Biochemist: The target is a DUF3291 domain-containing protein, with this sequence: MTEHHLAQVNIGRIVAPLDSPELADFVAQQPEINALADRSPGFVWRMVDDGGADATGLRPDGNDALLLINCSVWESVEALRNFTYHSDHLRVLSRRREWFRRMAEAHQAMWWIPAGHRPTVAEAMERVALLREHGPGPEAFTFRDPYPVPAPAPAVRL

The starting nanobody, numbered sequentially along the chain, is: EVQLVESGGGLVRAGGSLRLSCAASLRSPGDTIISMGWFRQDPGKEREFVAAISWFSGSTSYPDSVKGRFTISKDNARNAVYLQMNNLKPEDTAVYYCAVAVEEEGEEDPTLYWGQGTQVTVSS

Predicted structure:
Amino acid sequence: MTEHHLAQVNIGRIVAPLDSPELADFVAQQPEINALADRSPGFVWRMVDDGGADATGLRPDGNDALLLINCSVWESVEALRNFTYHSDHLRVLSRRREWFRRMAEAHQAMWWIPAGHRPTVAEAMERVALLREHGPGPEAFTFRDPYPVPAPAPAVRL
Amino acid sequence: EVQLVESGGGLVRAGGSLRLSCAASLRSPGDTIISMGWFRQDPGKEREFVAAISWFSGSTSYPDSVKGRFTISKDNARNAVYLQMNNLKPEDTAVYYCAVAVEEEGEEDPTLYWGQGTQVTVSS
């Protein structure tokens, strides 16, 4: 029984409004990419807009229409890594620069949550802020610098 | 720049086999391969995912259209990936592109690099 799940957030700045021709292929691919995640081993949950089917209506800053947020929950770092880099998701990743600007600040973070917990936009943005201020650590980390699942208290063994 | 060298394409009859090879040359010792894979493309269409392999864990991924017929493998020492294609069908005809995802020093997002492509033609 898994006591913790991995939360992940990524923030992206789109090159044009979401309803523009420049973003049409990105928007059109969301159902297929979400279906891929749904059938990926270790997938738990994704954040969606209220009343929506995907994350494209979510904004970390309601005054910035070009800044998108995507948050999901996985059973492990390896499950998320396999979906992100070792699946048909590579097709979307290969076109990333057609849709998203390069960001100078950290824009992806991972952290462990209790099983059953669902992150909010505010919680996810707090984790991005921790990563930006302090770099990777047990509270917010990256694929490059992963941190292990917290040990169950009080049963620390081996 | 990261360079990819593909080989092994050609003409084969339906039901036949081909083995594609791809080797990556990284531009800097600080850069790390995280994934390699294969895509294919018919003229006028988007590239279609064919296979990928995790560079460290060895986990593989395939779409249903090739699962059971194609096998991806790797050689970490040579920075190389291979695609064994069995029971080839005319619909497998395409240009096959090697892809590598590289974590570059100082960059948060990996960069995806493409090979020049190798033609695979499957005759009926």

Structural biologist: All the structures and binding outcomes we discuss come from computation rather than measurement.

Biochemist: What happens in the first trial, S35V + S54N?

Structural biologist: Predicted stability is essentially unchanged, so the parent sequence stays. In CDR1, S35 hydrogen-bonds to the target's H86 and Y85 backbone, whereas valine packs against its L90. In CDR2, position 54 trades its bond to target H86 for one to the Y85 backbone. The pose shifts, and gains may offset losses.

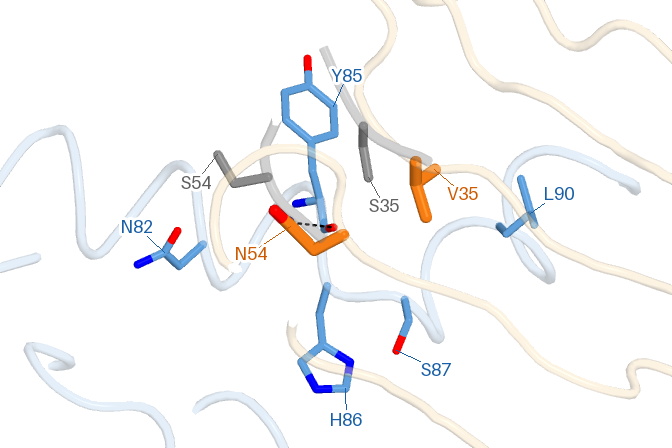
S35V + S54N near target Y85, H86 and L90, with old side chains gray, new ones orange and target residues blue. Here and below, any dashes link polar atoms that lie close in one sampled model; the text goes by what most predictions agree on, which may be fewer bonds.

Biochemist: How about I34Q + E103Y?

Structural biologist: The pair is predicted to destabilize the complex severely, leaving no reliable pose. I34 in CDR1 packs against target Y85, and E103 in CDR3 forms a salt bridge with target R144. Losing either the hydrophobic contact or the charge could be responsible.

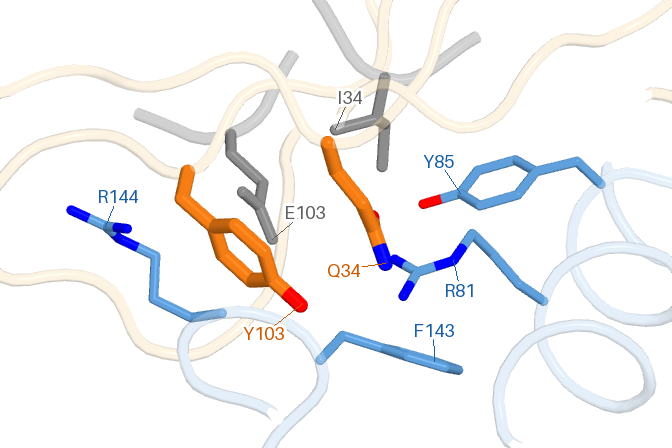
I34Q + E103Y with target Y85, F143 and R144.

Biochemist: What does S35R + L112R do?

Structural biologist: It is predicted to destabilize the complex greatly, and the binder's placement becomes uncertain. S35 sits against target Y85 and H86, and L112 in CDR3 against target S94. Two long, positive side chains may fit poorly on this arginine-rich surface.

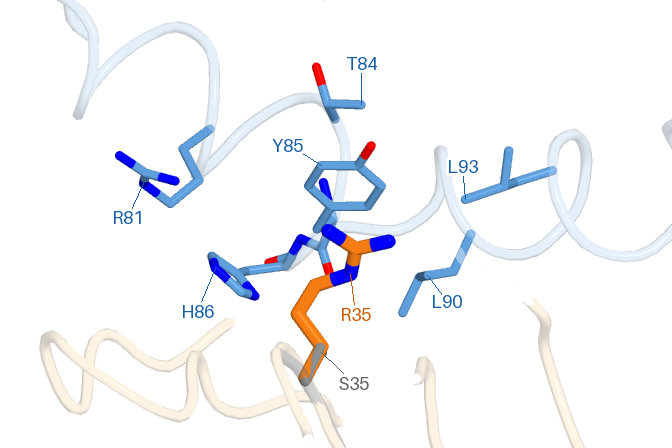
S35R overlaid on the parent's pose, near target R81, Y85 and H86.

Biochemist: And A52D + E108L?

Structural biologist: Strong destabilization is predicted, with no dependable binding geometry. A52 in CDR2 rests against target H86, where a charge may be hard to bury. Leucine also cannot make the side-chain hydrogen bonds that E108 in CDR3 offers target H107 and Q108.

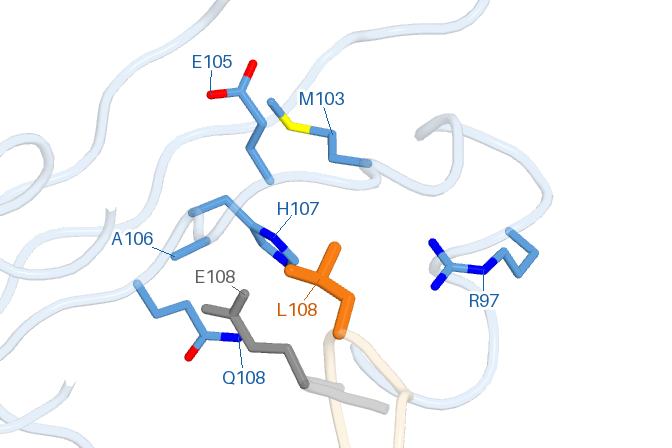
E108L overlaid on the parent's pose, beside target A106, H107 and Q108.

Biochemist: What comes of I34S + S35L + A52I?

Structural biologist: Together they are predicted to destabilize the complex sharply, and no convincing pose emerges. All three original residues contact target Y85 or H86. Shrinking the first probably sacrifices packing, while enlarging the others may crowd those rings.

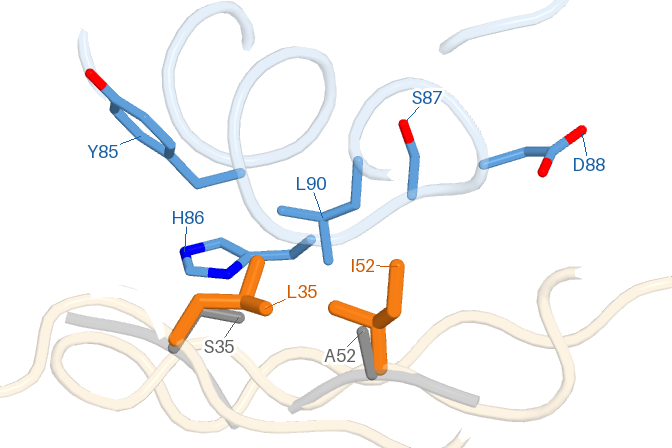
S35L + A52I overlaid on the parent's pose, around target Y85, H86 and L90.

Biochemist: Where does G106L + E108Y lead?

Structural biologist: This pair is predicted to stabilize the complex and enters the parent sequence. Neither glycine nor leucine at CDR3 position 106 contacts the target steadily. Y108 gives up glutamate's hydrogen bonds and lies along the target loop from A104 to H107, which may suit a broad ring. The pose also shifts, bringing binder A52 against target L90 but costing S35 its bonds, so the credit cannot be assigned.

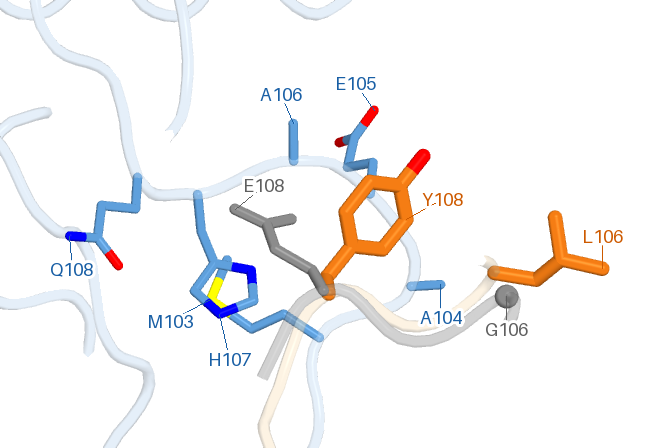
G106L + E108Y with the target stretch from M103 to Q108.

Biochemist: How does S59H + A101W fare?

Structural biologist: It is predicted to destabilize the complex. CDR2 position 59 merely grazes the target, at S87 before and N82 after. In CDR3, tryptophan turns alanine's marginal contacts into packing with target Y85 and L90. But the binder moves, and its F49 and A52 lose their packing on target R91 and L90, perhaps outweighing that gain.

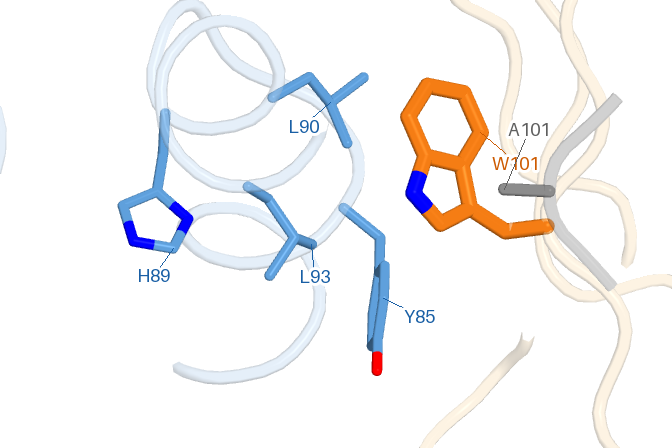
A101W among target Y85, H89, L90 and L93.

Biochemist: What about S54I + A99W?

Structural biologist: Here the prediction is a large destabilization, without a trustworthy pose. Isoleucine removes the hydroxyl of S54, which in this parent bonds to the target's Y85 backbone. A99 in CDR3 only brushes target L90, but there may still be too little room for tryptophan.

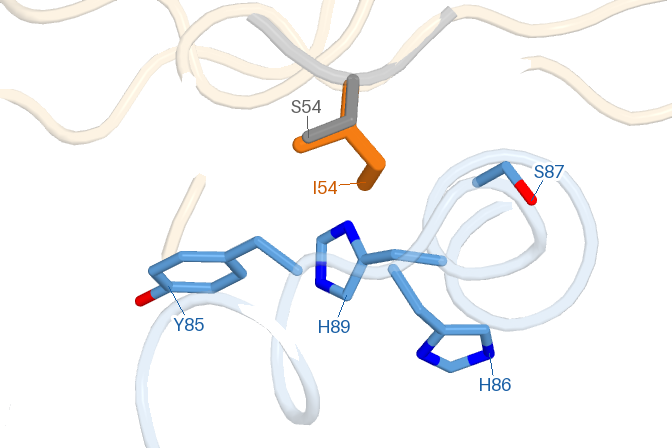
S54I overlaid on the parent's pose, near target Y85 and H86.

Biochemist: What is the effect of F56R + S61F in CDR2?

Structural biologist: They are predicted to stabilize the complex, and both join the parent sequence. F56 packs against target R81 and Y85; arginine keeps the R81 packing, despite the like charge, and adds a salt bridge to target E78. Position 61 exchanges contacts with target S87 and D88 for aromatic packing on N82 and H86. The pose shifts and restores the bonds of binder S35, so several things may contribute.

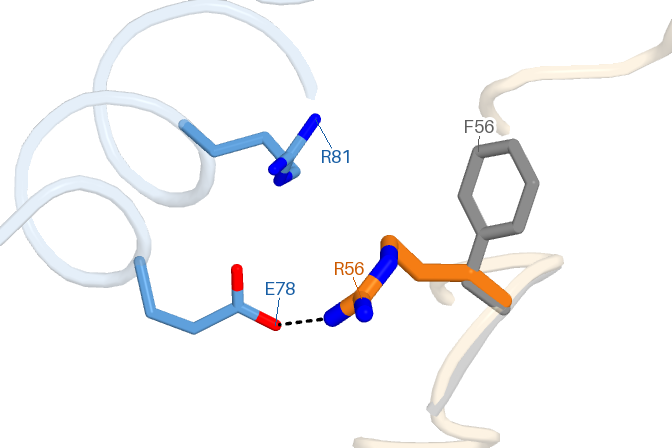
F56R beside target E78 and R81, with the old binder overlaid on the new pose.

Biochemist: And S35D + L112I?

Structural biologist: Those are predicted to destabilize the complex heavily. D35 gains a salt bridge to target R81, but as the pose shifts, both it and binder S54 lose hold of target H86. I112 keeps leucine's contact with target L90 and drops S94. The new charge pair apparently cannot make up for these losses.

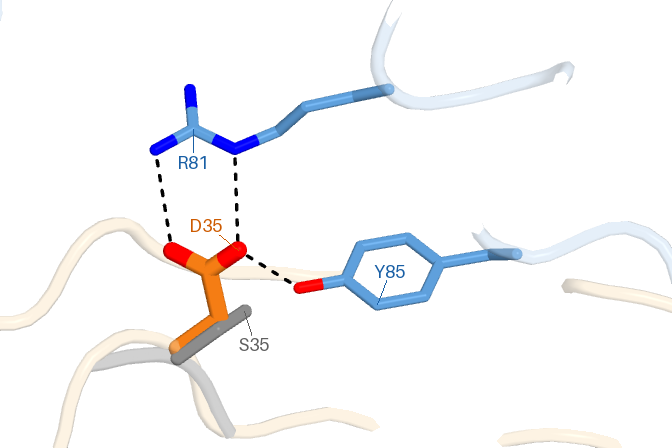
S35D with target R81 and Y85, the old binder overlaid on the new pose.

Biochemist: What does the model make of R56K + E107D?

Structural biologist: It predicts that they destabilize the complex. In CDR3, D107 retains glutamate's salt bridge to target R102 and backbone bond to target R144. K56, however, loses steady contact with target E78 and R81. That points toward the lysine, which lacks arginine's reach and flat guanidinium group.

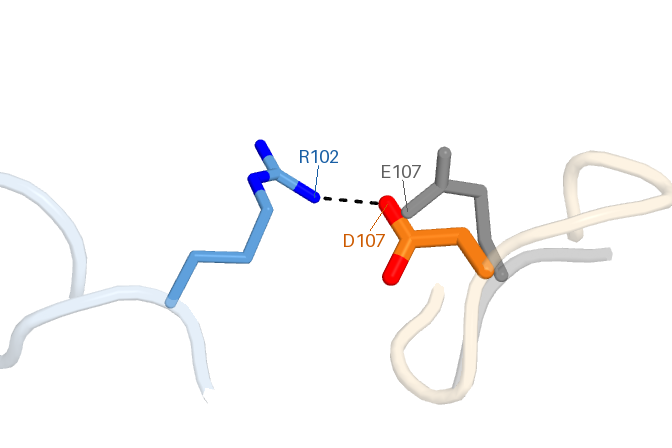
E107D beside target R102.

Biochemist: How does I34F + E107H turn out?

Structural biologist: A major destabilization is predicted. F34 still packs against target Y85 and adds R81, but neighboring S35 loses its Y85 packing, and binder S54 its bond to target H86. The histidine at 107 loses both the salt bridge to target R102 and the bond to R144. Crowding and lost charge pairing are both plausible causes.

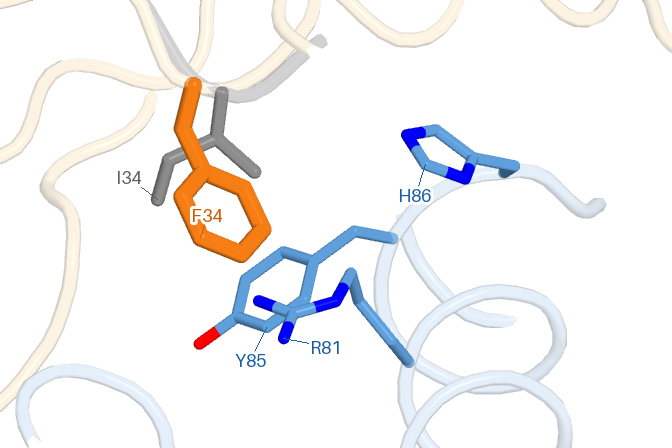
I34F with target R81, Y85 and H86.

Biochemist: What follows from A52K + P110Y?

Structural biologist: The substitutions are predicted to destabilize the complex drastically, leaving the pose unresolved. Lysine puts length and charge where A52 meets target H86. P110 in CDR3 packs against target Y85 and bonds to target R96 through its backbone, so replacing it may distort the loop.

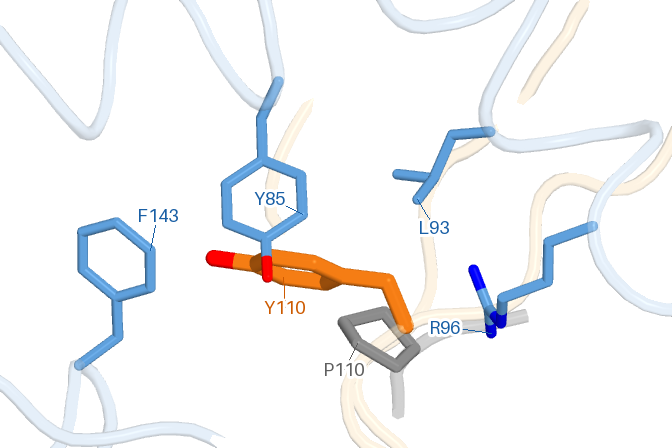
P110Y overlaid on the parent's pose, near target Y85, L93 and R96.

Biochemist: And I53Y + D109E + T111A?

Structural biologist: This set is predicted to destabilize the complex badly, with no credible docking. I53 in CDR2 and T111 in CDR3 make only glancing contacts, with target H86 and R96 respectively. D109 forms salt bridges with target R96 and R97 and hydrogen bonds with H107 and Q108, a network that an extra methylene might disrupt.

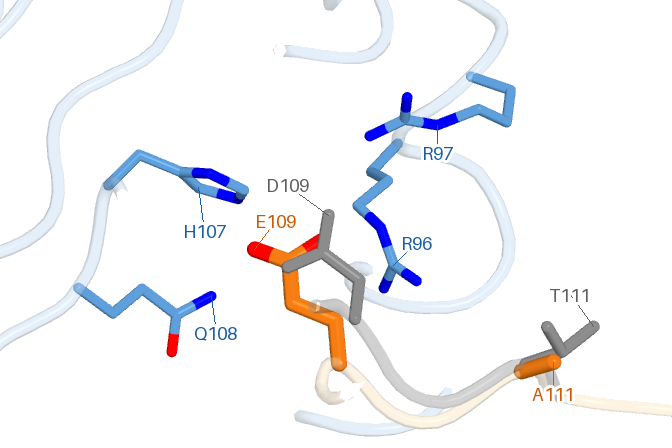
D109E + T111A overlaid on the parent's pose, with target R96, R97, H107 and Q108.

Biochemist: What happens with I53T + S54Y + R56I?

Structural biologist: The complex is predicted to be far less stable, and its geometry is uncertain. I53 contributes little direct contact, but the other substitutions remove the serine that bonds to target H86 and the arginine that pairs with target E78. Either loss could matter.

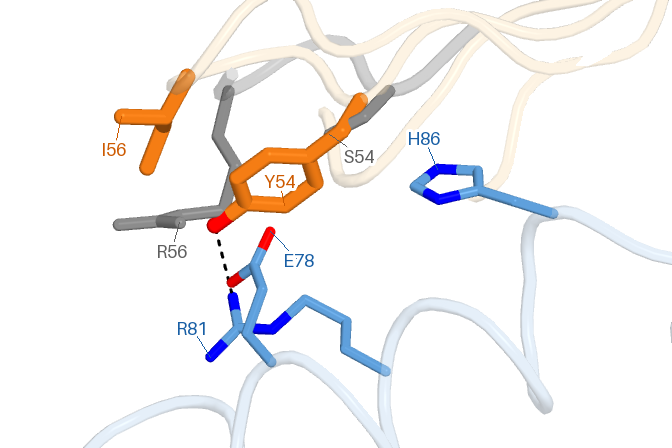
S54Y + R56I with target E78, R81 and H86.

Biochemist: How about S35T + T111Y + L112I?

Structural biologist: The trio is predicted to stabilize the complex and is carried into the parent sequence. T35 loses serine's bond to the target's Y85 backbone but keeps the H86 bond and Y85 packing, and adds L90. Y111 replaces a faint touch on target R96 with packing and a hydrogen bond to R97. I112 adds target L93 to L90 and S94. Since L112I also appears with S35D, aspartate looks the likelier problem in that trial.

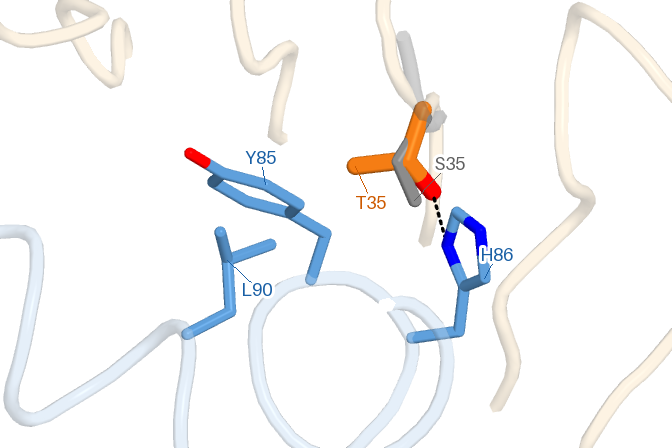
S35T with target Y85, H86 and L90.

Biochemist: What does I34Y + F61N do?

Structural biologist: It is predicted to destabilize the complex substantially. Y34 keeps target Y85 and reaches F143, while N61 swaps ring packing on target N82 and H86 for a bond to the H86 backbone. Binder R47 and E107 also lose backbone bonds to target R91 and R144. The lost packing or the extra bulk at 34 may be to blame.

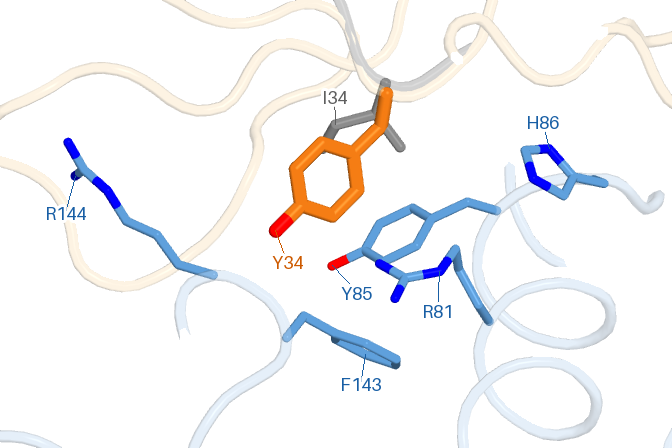
I34Y with target R81, Y85 and F143.

Biochemist: Which design is best overall?

Structural biologist: The one carrying S35T + F56R + S61F + G106L + E108Y + T111Y + L112I. It is predicted to form a much more stable complex than the starting nanobody, with a confidently modelled interface.

Its sequence is: EVQLVESGGGLVRAGGSLRLSCAASLRSPGDTIITMGWFRQDPGKEREFVAAISWRSGSTFYPDSVKGRFTISKDNARNAVYLQMNNLKPEDTAVYYCAVAVEEELEYDPYIYWGQGTQVTVSS

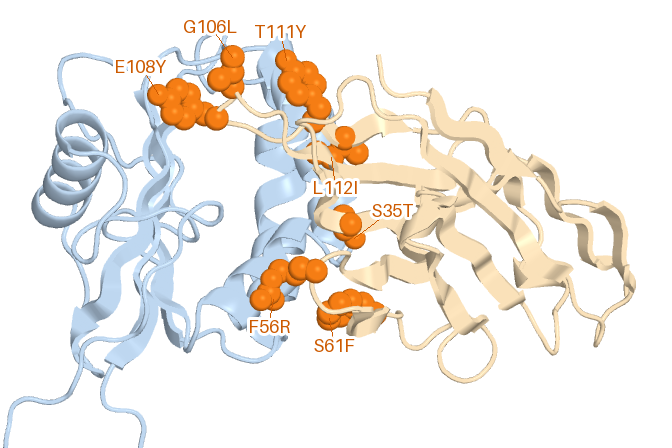
The final complex, with the target pale blue, the binder pale orange and side chains that differ from the start as orange spheres.

Biochemist: So what does this target want from a binder?

Structural biologist: Around the target's Y85, H86 and L90, the predictions favor compact binder residues: isoleucine at 34, threonine at 35, alanine at 52, serine at 54 and proline at 110. Beside them, F61 covers target N82 and H86, and R56 pairs with target E78. Binder I112 and framework F39, F49 and W114 pack along the target from H86 to S94.

In CDR3, they favor acids at 103 and 107 for target R144 and R102, aspartate at 109 for target H107, and tyrosines at 108 and 111 for the target's A104 to H107 loop and R97.

They disfavor charged or much larger side chains at binder positions 35 and 52, bulky hydrophobic ones at 54, and giving up those salt bridges. Every trial changes several residues at once, so each of these preferences is an inference from combinations.